Researcher: A lysine on one of the target's helices sits between acidic side chains from both antibody chains. The target is a RelE family toxin from a Lactobacillales type II toxin-antitoxin system.

Target: MYQLSWFKEAVTEYQKLDGSQKLQIKKGIARITERGMQAGKLLAKKKYDLSMCREIKMRRLGLRIVFKQNNQAIQIIDIVCVGKRSDEAVYEQAAKLLGLLP

Starting antibody Fv: VH: QVQLVQSGAEVKKPGASVKVSCKASGYTFLQNLMNWMRQAPGQGLEWMGWIVPEFGFATYADKFQGRVTFTLDTSISTAYMELSRLRSDDTAVYYCAREKPSDYTFDMYWGQGTLVTVSS VL: DVVMTQSPLSLPVTLGQPASISCRSSQSVPISPGKTQLHWYLQKPGQSPQLLIYLVSNRASGVPDRFSGSGSGTDFTLKISRVEAEDVGVYYCMQDSSNSTTFGQGTKLEIK

Predicted structure:
Amino acid sequence: MYQLSWFKEAVTEYQKLDGSQKLQIKKGIARITERGMQAGKLLAKKKYDLSMCREIKMRRLGLRIVFKQNNQAIQIIDIVCVGKRSDEAVYEQAAKLLGLLP
Amino acid sequence: QVQLVQSGAEVKKPGASVKVSCKASGYTFLQNLMNWMRQAPGQGLEWMGWIVPEFGFATYADKFQGRVTFTLDTSISTAYMELSRLRSDDTAVYYCAREKPSDYTFDMYWGQGTLVTVSS
Amino acid sequence: DVVMTQSPLSLPVTLGQPASISCRSSQSVPISPGKTQLHWYLQKPGQSPQLLIYLVSNRASGVPDRFSGSGSGTDFTLKISRVEAEDVGVYYCMQDSSNSTTFGQGTKLEIK
Repeated sequence: MYQLSWFKEAVTEYQKLDGSQKLQIKKGIARITERGMQAGKLLAKKKYDLSMCREIKMRRLGLRIVFKQNNQAIQIIDIVCVGKRSDEAVYEQAAKLLGLLP
Repeated sequence: QVQLVQSGAEVKKPGASVKVSCKASGYTFLQNLMNWMRQAPGQGLEWMGWIVPEFGFATYADKFQGRVTFTLDTSISTAYMELSRLRSDDTAVYYCAREKPSDYTFDMYWGQGTLVTVSS
Repeated sequence: DVVMTQSPLSLPVTLGQPASISCRSSQSVPISPGKTQLHWYLQKPGQSPQLLIYLVSNRASGVPDRFSGSGSGTDFTLKISRVEAEDVGVYYCMQDSSNSTTFGQGTKLEIK
């Protein structure tokens, strides 16, 4: 079992979701807690180096969870952002929160 | 009016645990972060982590990983901080502080503090 | 973790004179979301800390304009143009990231 460390921004985004969206995010979070980084796919984008990140896509609701390995402890997974986003918006938000925007 | 009322002072022996309570009123308990800080006598402030009452997710500072646990009783709008395997250098005043996660003015409201003394 | 280093740690000042406190971080303070997450707190004797300056240079509500903050990157400064008796206490800089918070060691301001 992995421990989670939430970004404050991800908490804010989660709080804005409706009940069915929150339920889907909770299912994704449970998968991350069980499987760690293996719970999602590499978030590869050429504009920003997001290779430290992975994502879970929930195509039916357009929901995303972006997460990364914690810098300090291998058993801790950072929850970077959650919510409804297009591909471009997800990459921009993740880059912003990780200090990769100029 | 926001209020955070903490439990009273405690004296503990090394190796014991302590649980500090923080009862909140005057705001939406479920939707605000509850931070925990401490301050050893004559020393600076040290952040211990935070918890979000709505879903119980906690984030702990690296120094306290494995020794600190944040818990809640949402029915009475109360947060708890438990620190285990106490050492004499854990003697400090422990603070809870409410923080709005969506407002980057970083406006925190602090409890009155709880002195925990760890002595042989 | 980011280490925040304050200088001086003890600051005796004559009433009415200016005071300046330096805060240096071991890494660039995060600019997320788009604003430098560096804040200043004042802890007066016997009280809980109170917000003084947020996001480098913005005064919190009720804070007099004799207080000002500046800086960028790793170097930040709090200035008091004319020290008054009620300014006595310990001043902390604080860096806030998305999932971590770090305080400086504190600067104790006293009246000579």

Modeller: That is target Lys8. All structures and binding effects here are computed, not measured. Numbering runs sequentially along each chain; binder residues are marked heavy or light, and the rest are the target's.

Researcher: The first trial puts threonine in place of heavy Glu54, arginine in place of heavy Phe57 and methionine in place of light Pro33. The originals respectively pair with Lys22, rest against Trp6 and Ile29, and graze Lys96. What is the expected effect?

Modeller: Essentially none, so the start remains the parent, our running best. Threonine meets Tyr14, arginine Leu4 and Trp6, and methionine Gln93, perhaps offsetting the lost salt bridge.

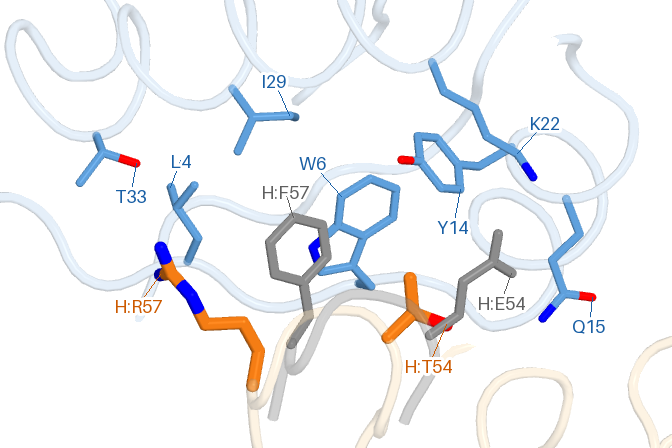
Heavy Thr54 and Arg57 near target Leu4, Trp6 and Tyr14, with old side chains gray, new ones orange and target residues blue. In every panel, a dashed line is a polar contact in that particular model; the text counts only contacts that most of the models share.

Researcher: Take tyrosine in place of heavy Phe55, which contacts Tyr14, with arginine again in place of heavy Phe57. Would you agree that predicted binding improves?

Modeller: I disagree; it is far worse. No reliable pose emerges to explain why.

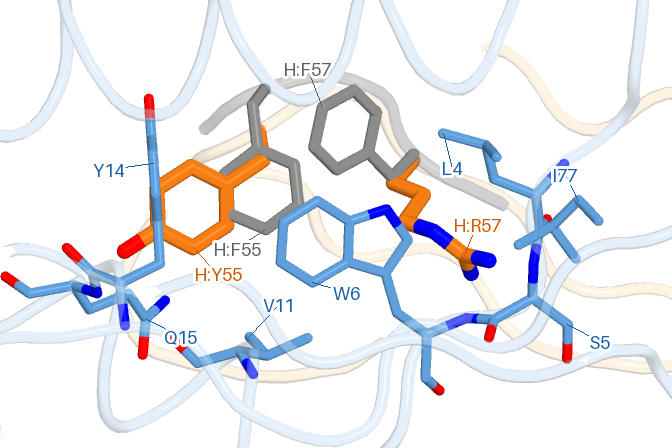
Heavy Tyr55 and Arg57 overlaid on the parent's pose, near target Trp6 and Tyr14.

Researcher: Consider leucine in place of light Ser97, which grazes Lys8, and aspartate in place of light Ser98, which touches Phe7 and hydrogen-bonds to Glu9 and the Lys8 backbone. Stronger or weaker?

Modeller: Weaker, by prediction. The pose is uncertain, but Glu9 may repel the aspartate.

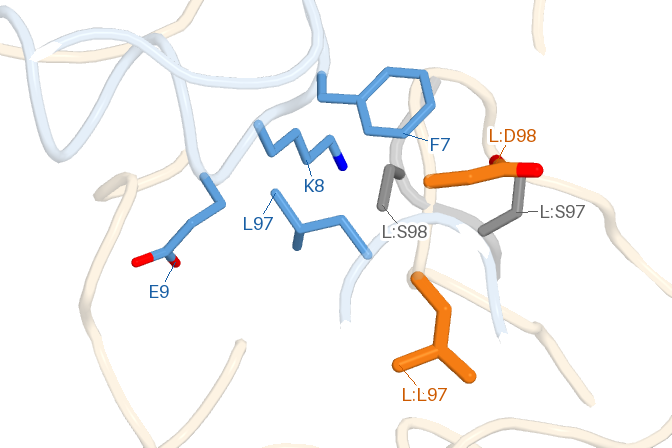
Light Leu97 and Asp98, with target Phe7, Lys8 and Glu9.

Researcher: Light Ser32 skims Glu9 and Leu97. Does leucine in its place, with tyrosine in place of light Pro33, reduce binding?

Modeller: No, predicted binding holds. Leucine leans on Glu9, while tyrosine only brushes Gln93 and Lys96. The parent stays.

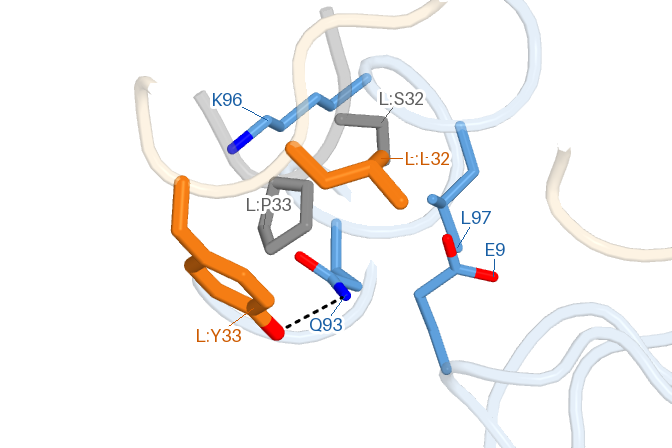
Light Leu32 and Tyr33 near target Glu9 and Lys96, with the parent overlaid on the new pose.

Researcher: What should tyrosine in place of heavy Gln31 and alanine in place of heavy Thr59 do? The glutamine's backbone hydrogen-bonds to Gln15, and the threonine to the Trp6 backbone.

Modeller: Little effect is expected, and neither is kept. Both bonds go, but a new backbone bond between heavy Ala58 and target Trp6 may compensate.

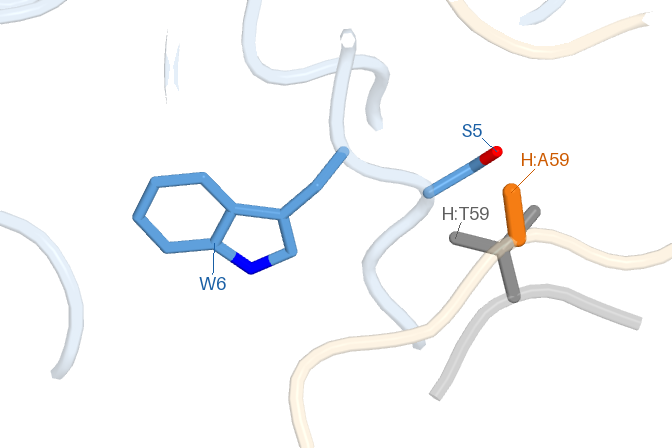
Alanine in place of heavy Thr59, beside target Ser5 and Trp6.

Researcher: Take serine in place of heavy Asn32, which grazes Gln15, and isoleucine in place of heavy Phe57, against Trp6 and Ile29. A better predicted binder: agree or disagree?

Modeller: Disagree; it ranks worse. Without a dependable pose, the cause stays open.

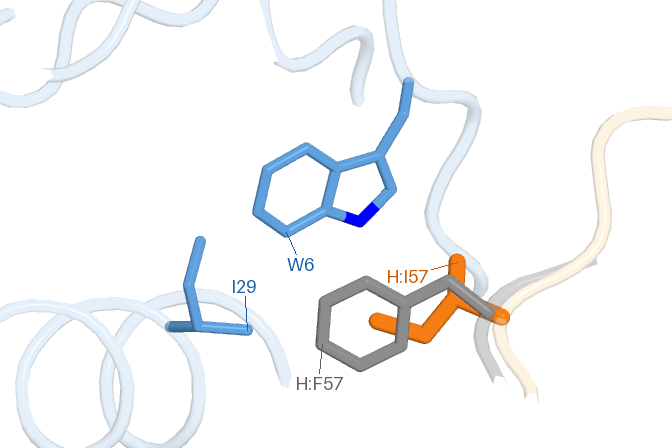
Isoleucine in place of heavy Phe57, with target Trp6 and Ile29.

Researcher: Now glycine in place of heavy Phe55, against Tyr14, and tyrosine in place of light Pro33, near Lys96. Stronger or weaker?

Modeller: Stronger in the prediction, and this becomes the parent. Tyrosine lies against Glu9, while heavy Phe57 takes over the Tyr14 contact, possibly covering for the missing ring. Neither change can be credited alone.

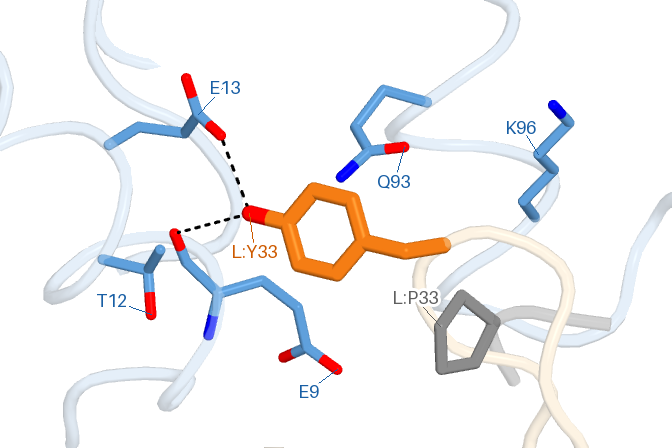
Tyrosine in place of light Pro33, near target Glu9, Thr12 and Glu13.

Researcher: Heavy Glu99 salt-bridges Lys8, which light Ser97 grazes. Does lysine in place of that glutamate, with tyrosine in place of that serine, reduce binding?

Modeller: Yes, modelled binding falls. The new lysine makes no lasting contact, and tyrosine only skims Lys8 and Leu97. Facing Lys8 with a like charge probably hurts.

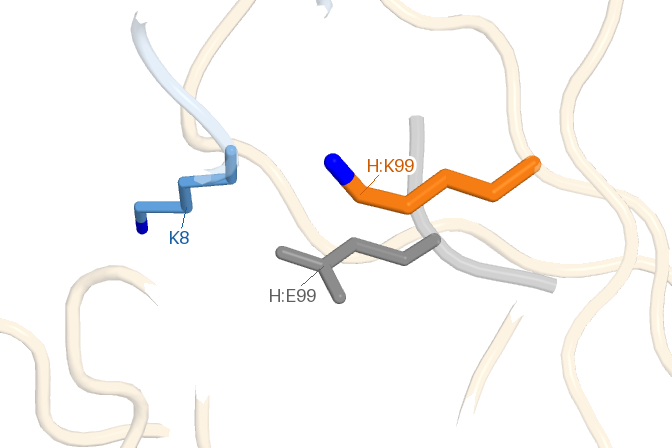
Lysine in place of heavy Glu99, with target Lys8.

Researcher: What about aspartate in place of heavy Gln31, tyrosine in place of heavy Asn32 and phenylalanine in place of heavy Gly55? Only the glutamine has a steady contact, its backbone bond to Gln15.

Modeller: They are expected to enhance binding, and all carry forward. Aspartate keeps that bond, and tyrosine has no steady partner. The restored phenylalanine nestles among Trp6, Tyr14, Lys26 and Ile29, plausibly burying more nonpolar surface, though its share is not isolated.

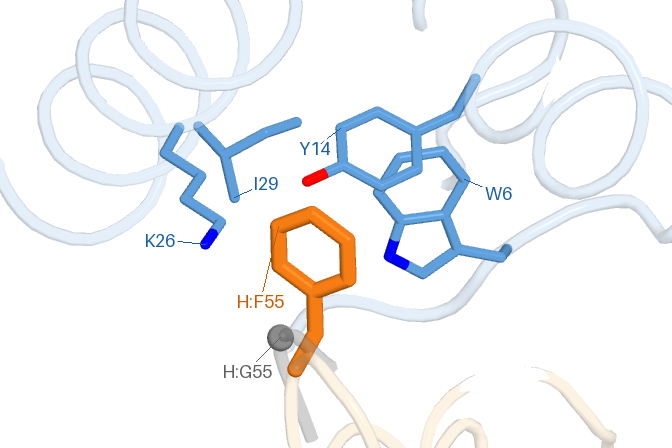
Phenylalanine in place of heavy Gly55 among target Trp6, Tyr14, Lys26 and Ile29, with the previous parent overlaid on the new pose.

Researcher: Take glutamine in place of heavy Leu33, which touches Lys8 and Val11, and glutamine in place of heavy Asp103, which pairs with Lys16. Would you agree this binds better?

Modeller: No, it is predicted to bind far worse. Both glutamines hardly reach the target, so losing nonpolar packing and a salt bridge together is the likely cost.

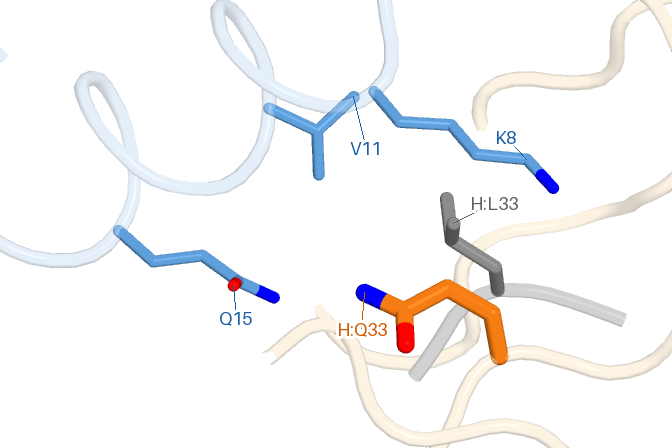
Glutamine in place of heavy Leu33, near target Lys8, Val11 and Gln15.

Researcher: Consider isoleucine in place of heavy Phe55, serine in place of heavy Asp103 and aspartate in place of light Tyr33, which now lies along Glu9, Thr12 and Glu13. Stronger or weaker?

Modeller: Much weaker, as modelled. Isoleucine keeps only Tyr14, serine loses Lys16, and aspartate pairs with Lys96 instead. That bridge apparently cannot repay the losses.

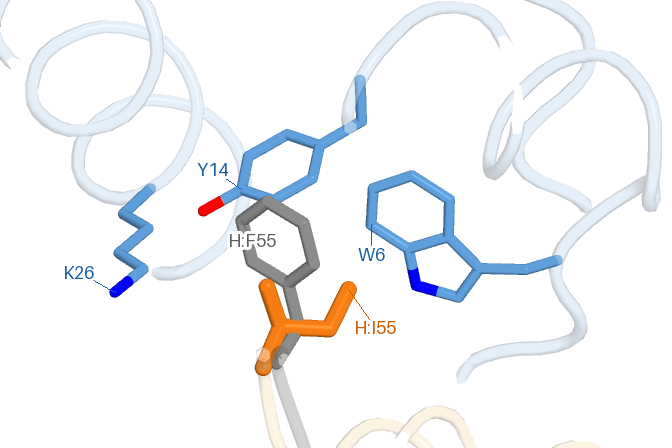
Isoleucine in place of heavy Phe55 near target Trp6 and Tyr14, with the parent overlaid on the new pose.

Researcher: Does serine in place of heavy Phe57, with glutamate in place of light Asp96, reduce binding? The ring contacts Leu4, Trp6 and Ile29; the aspartate salt-bridges Lys8.

Modeller: No, predicted binding increases, making this the parent. Serine retains Leu4, glutamate keeps the bridge, and light Gln37 gains a hydrogen bond to Lys8. The longer acid may seat that lysine better, but either change could be responsible.

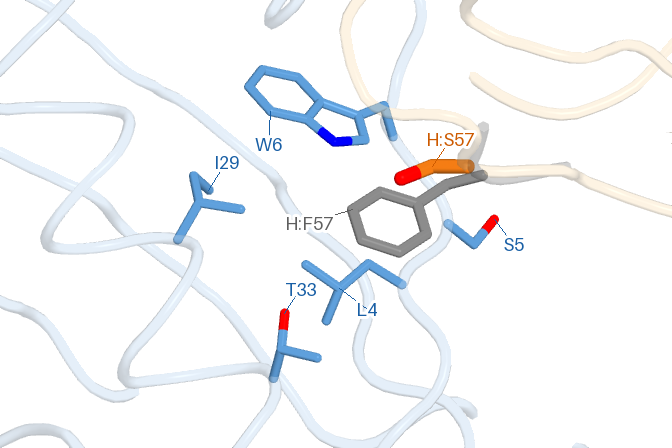
Serine in place of heavy Phe57, near target Leu4, Trp6 and Ile29.

Researcher: What is expected from tyrosine in place of heavy Leu33, against Lys8 and Val11, and methionine in place of heavy Phe55, in the patch around Trp6?

Modeller: Greatly diminished binding is expected. Tyrosine keeps both partners, while methionine loses Lys26 and Ile29. Nearby hydrogen bonds to Tyr14 and Gln15 disappear, suggesting a disturbed fit.

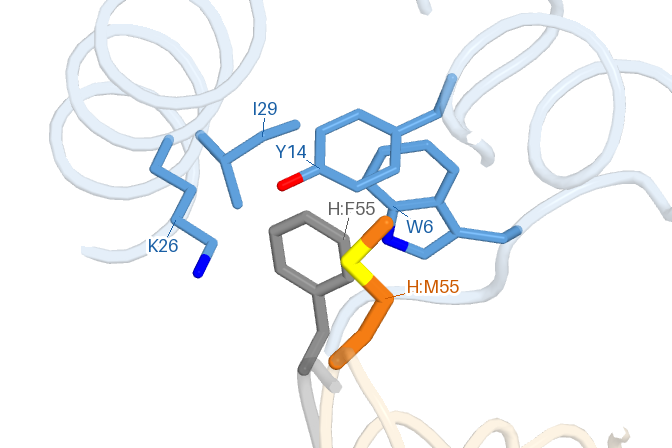
Methionine in place of heavy Phe55, with target Trp6, Tyr14, Lys26 and Ile29.

Researcher: Take valine in place of heavy Phe55 and arginine in place of light Ser98, which hydrogen-bonds to Glu9. A better binder: agree or disagree?

Modeller: Disagree; it is predicted about equal, so the parent stays. Valine reaches only Trp6 and Tyr14, but arginine salt-bridges Glu9 and bonds to the Leu97 backbone, perhaps balancing that.

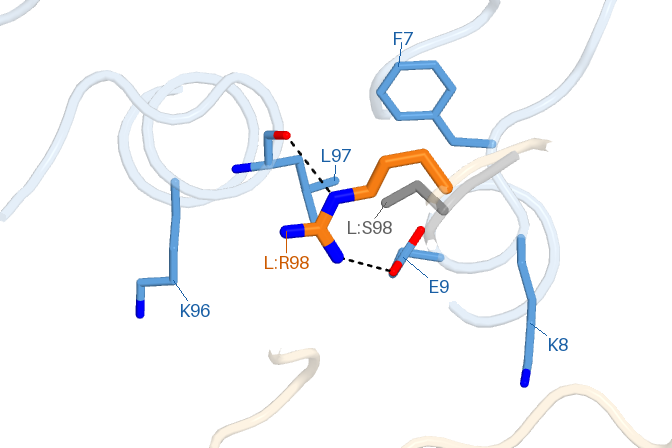
Arginine in place of light Ser98, near target Phe7, Glu9 and Leu97.

Researcher: Now proline in place of heavy Trp50, which flanks Lys8, and aspartate in place of both light Ser32 and light Ser98, each bonded to Glu9. Stronger or weaker?

Modeller: Far weaker by prediction, with no trustworthy pose. Acids crowding Glu9 could be responsible, as could losing the tryptophan to a backbone-constraining proline.

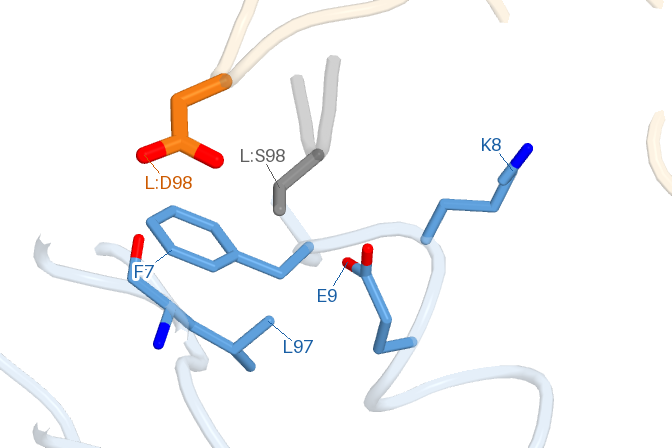
Aspartate in place of light Ser98, overlaid on the parent's pose near target Phe7 and Glu9.

Researcher: Does tyrosine in place of heavy Leu33, with threonine in place of light Tyr33, reduce binding? That light-chain ring covers Glu9, Thr12 and Glu13.

Modeller: Yes, computed binding drops sharply. The new tyrosine touches Val11 and bonds to the Lys8 backbone, but threonine merely brushes Lys96. Uncovering the helix probably contributes.

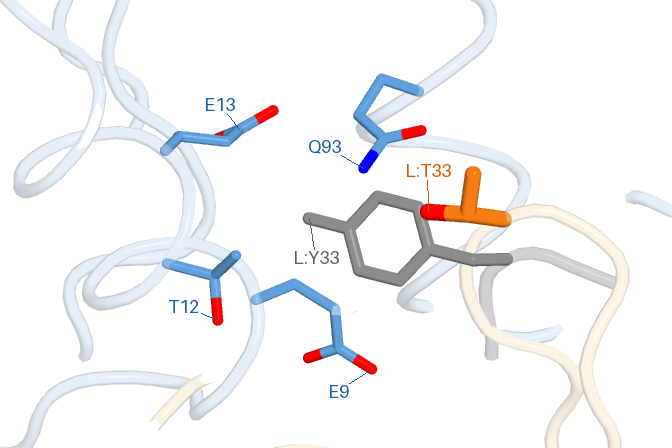
Threonine in place of light Tyr33, with target Glu9, Thr12 and Glu13.

Researcher: What should follow from leucine in place of heavy Asp31, backbone-bonded to Gln15, and tryptophan in place of heavy Ala58, which skims Leu4 and Ser5?

Modeller: Binding is expected to diminish greatly. The pose is unresolved, so crowding by tryptophan is only a guess.

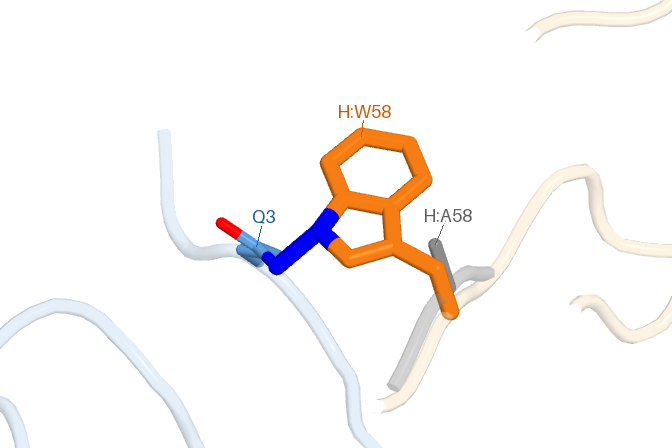
Tryptophan in place of heavy Ala58, with target Gln3.

Researcher: Take lysine in place of heavy Asp31, beside Gln15, plus phenylalanine in place of heavy Leu33 and aspartate in place of light Glu96, both touching Lys8. Would you agree this binds better?

Modeller: I disagree; predicted binding is worse. Most contacts survive, but the shorter acid keeps only its salt bridge, and light Gln37 loses its bond. Lys8 may be held less snugly.

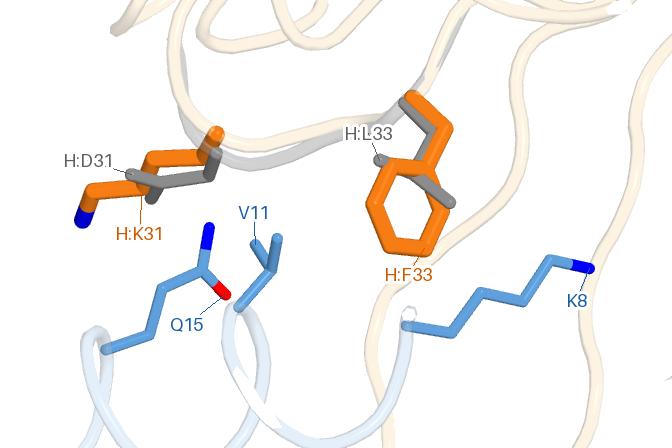
Heavy Lys31 and Phe33, near target Lys8, Val11 and Gln15.

Researcher: Which design ranks best overall?

Modeller: The one carrying heavy Asp31, Tyr32 and Ser57 with light Tyr33 and Glu96. It is predicted to bind far better than the start, with a confidently modelled interface.

Its sequence: VH: QVQLVQSGAEVKKPGASVKVSCKASGYTFLDYLMNWMRQAPGQGLEWMGWIVPEFGSATYADKFQGRVTFTLDTSISTAYMELSRLRSDDTAVYYCAREKPSDYTFDMYWGQGTLVTVSS VL: DVVMTQSPLSLPVTLGQPASISCRSSQSVPISYGKTQLHWYLQKPGQSPQLLIYLVSNRASGVPDRFSGSGSGTDFTLKISRVEAEDVGVYYCMQESSNSTTFGQGTKLEIK

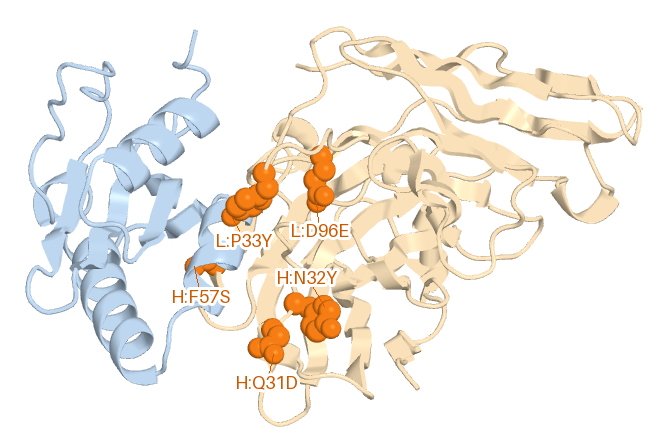
The final complex, target pale blue and binder pale orange, with side chains differing from the start as orange spheres.

Researcher: What does this target want from a binder?

Modeller: The predictions favor enclosing Lys8 with two acids, heavy Glu99 and light Glu96, supported by light Gln37 and packing from heavy Leu33 and Trp50. They favor aromatic rings at heavy 55, against Trp6 and Tyr14, and at light 33, along Glu9 to Glu13. An acid at heavy 103 suits Lys16, and a hydrogen-bond donor at light 98 suits Glu9. Heavy 57 can be small, at least alongside light Glu96.

They disfavor a positive charge at heavy 99, acids facing Glu9, and polar or aromatic replacements for heavy Leu33. Because every trial combines changes, each preference remains an inference.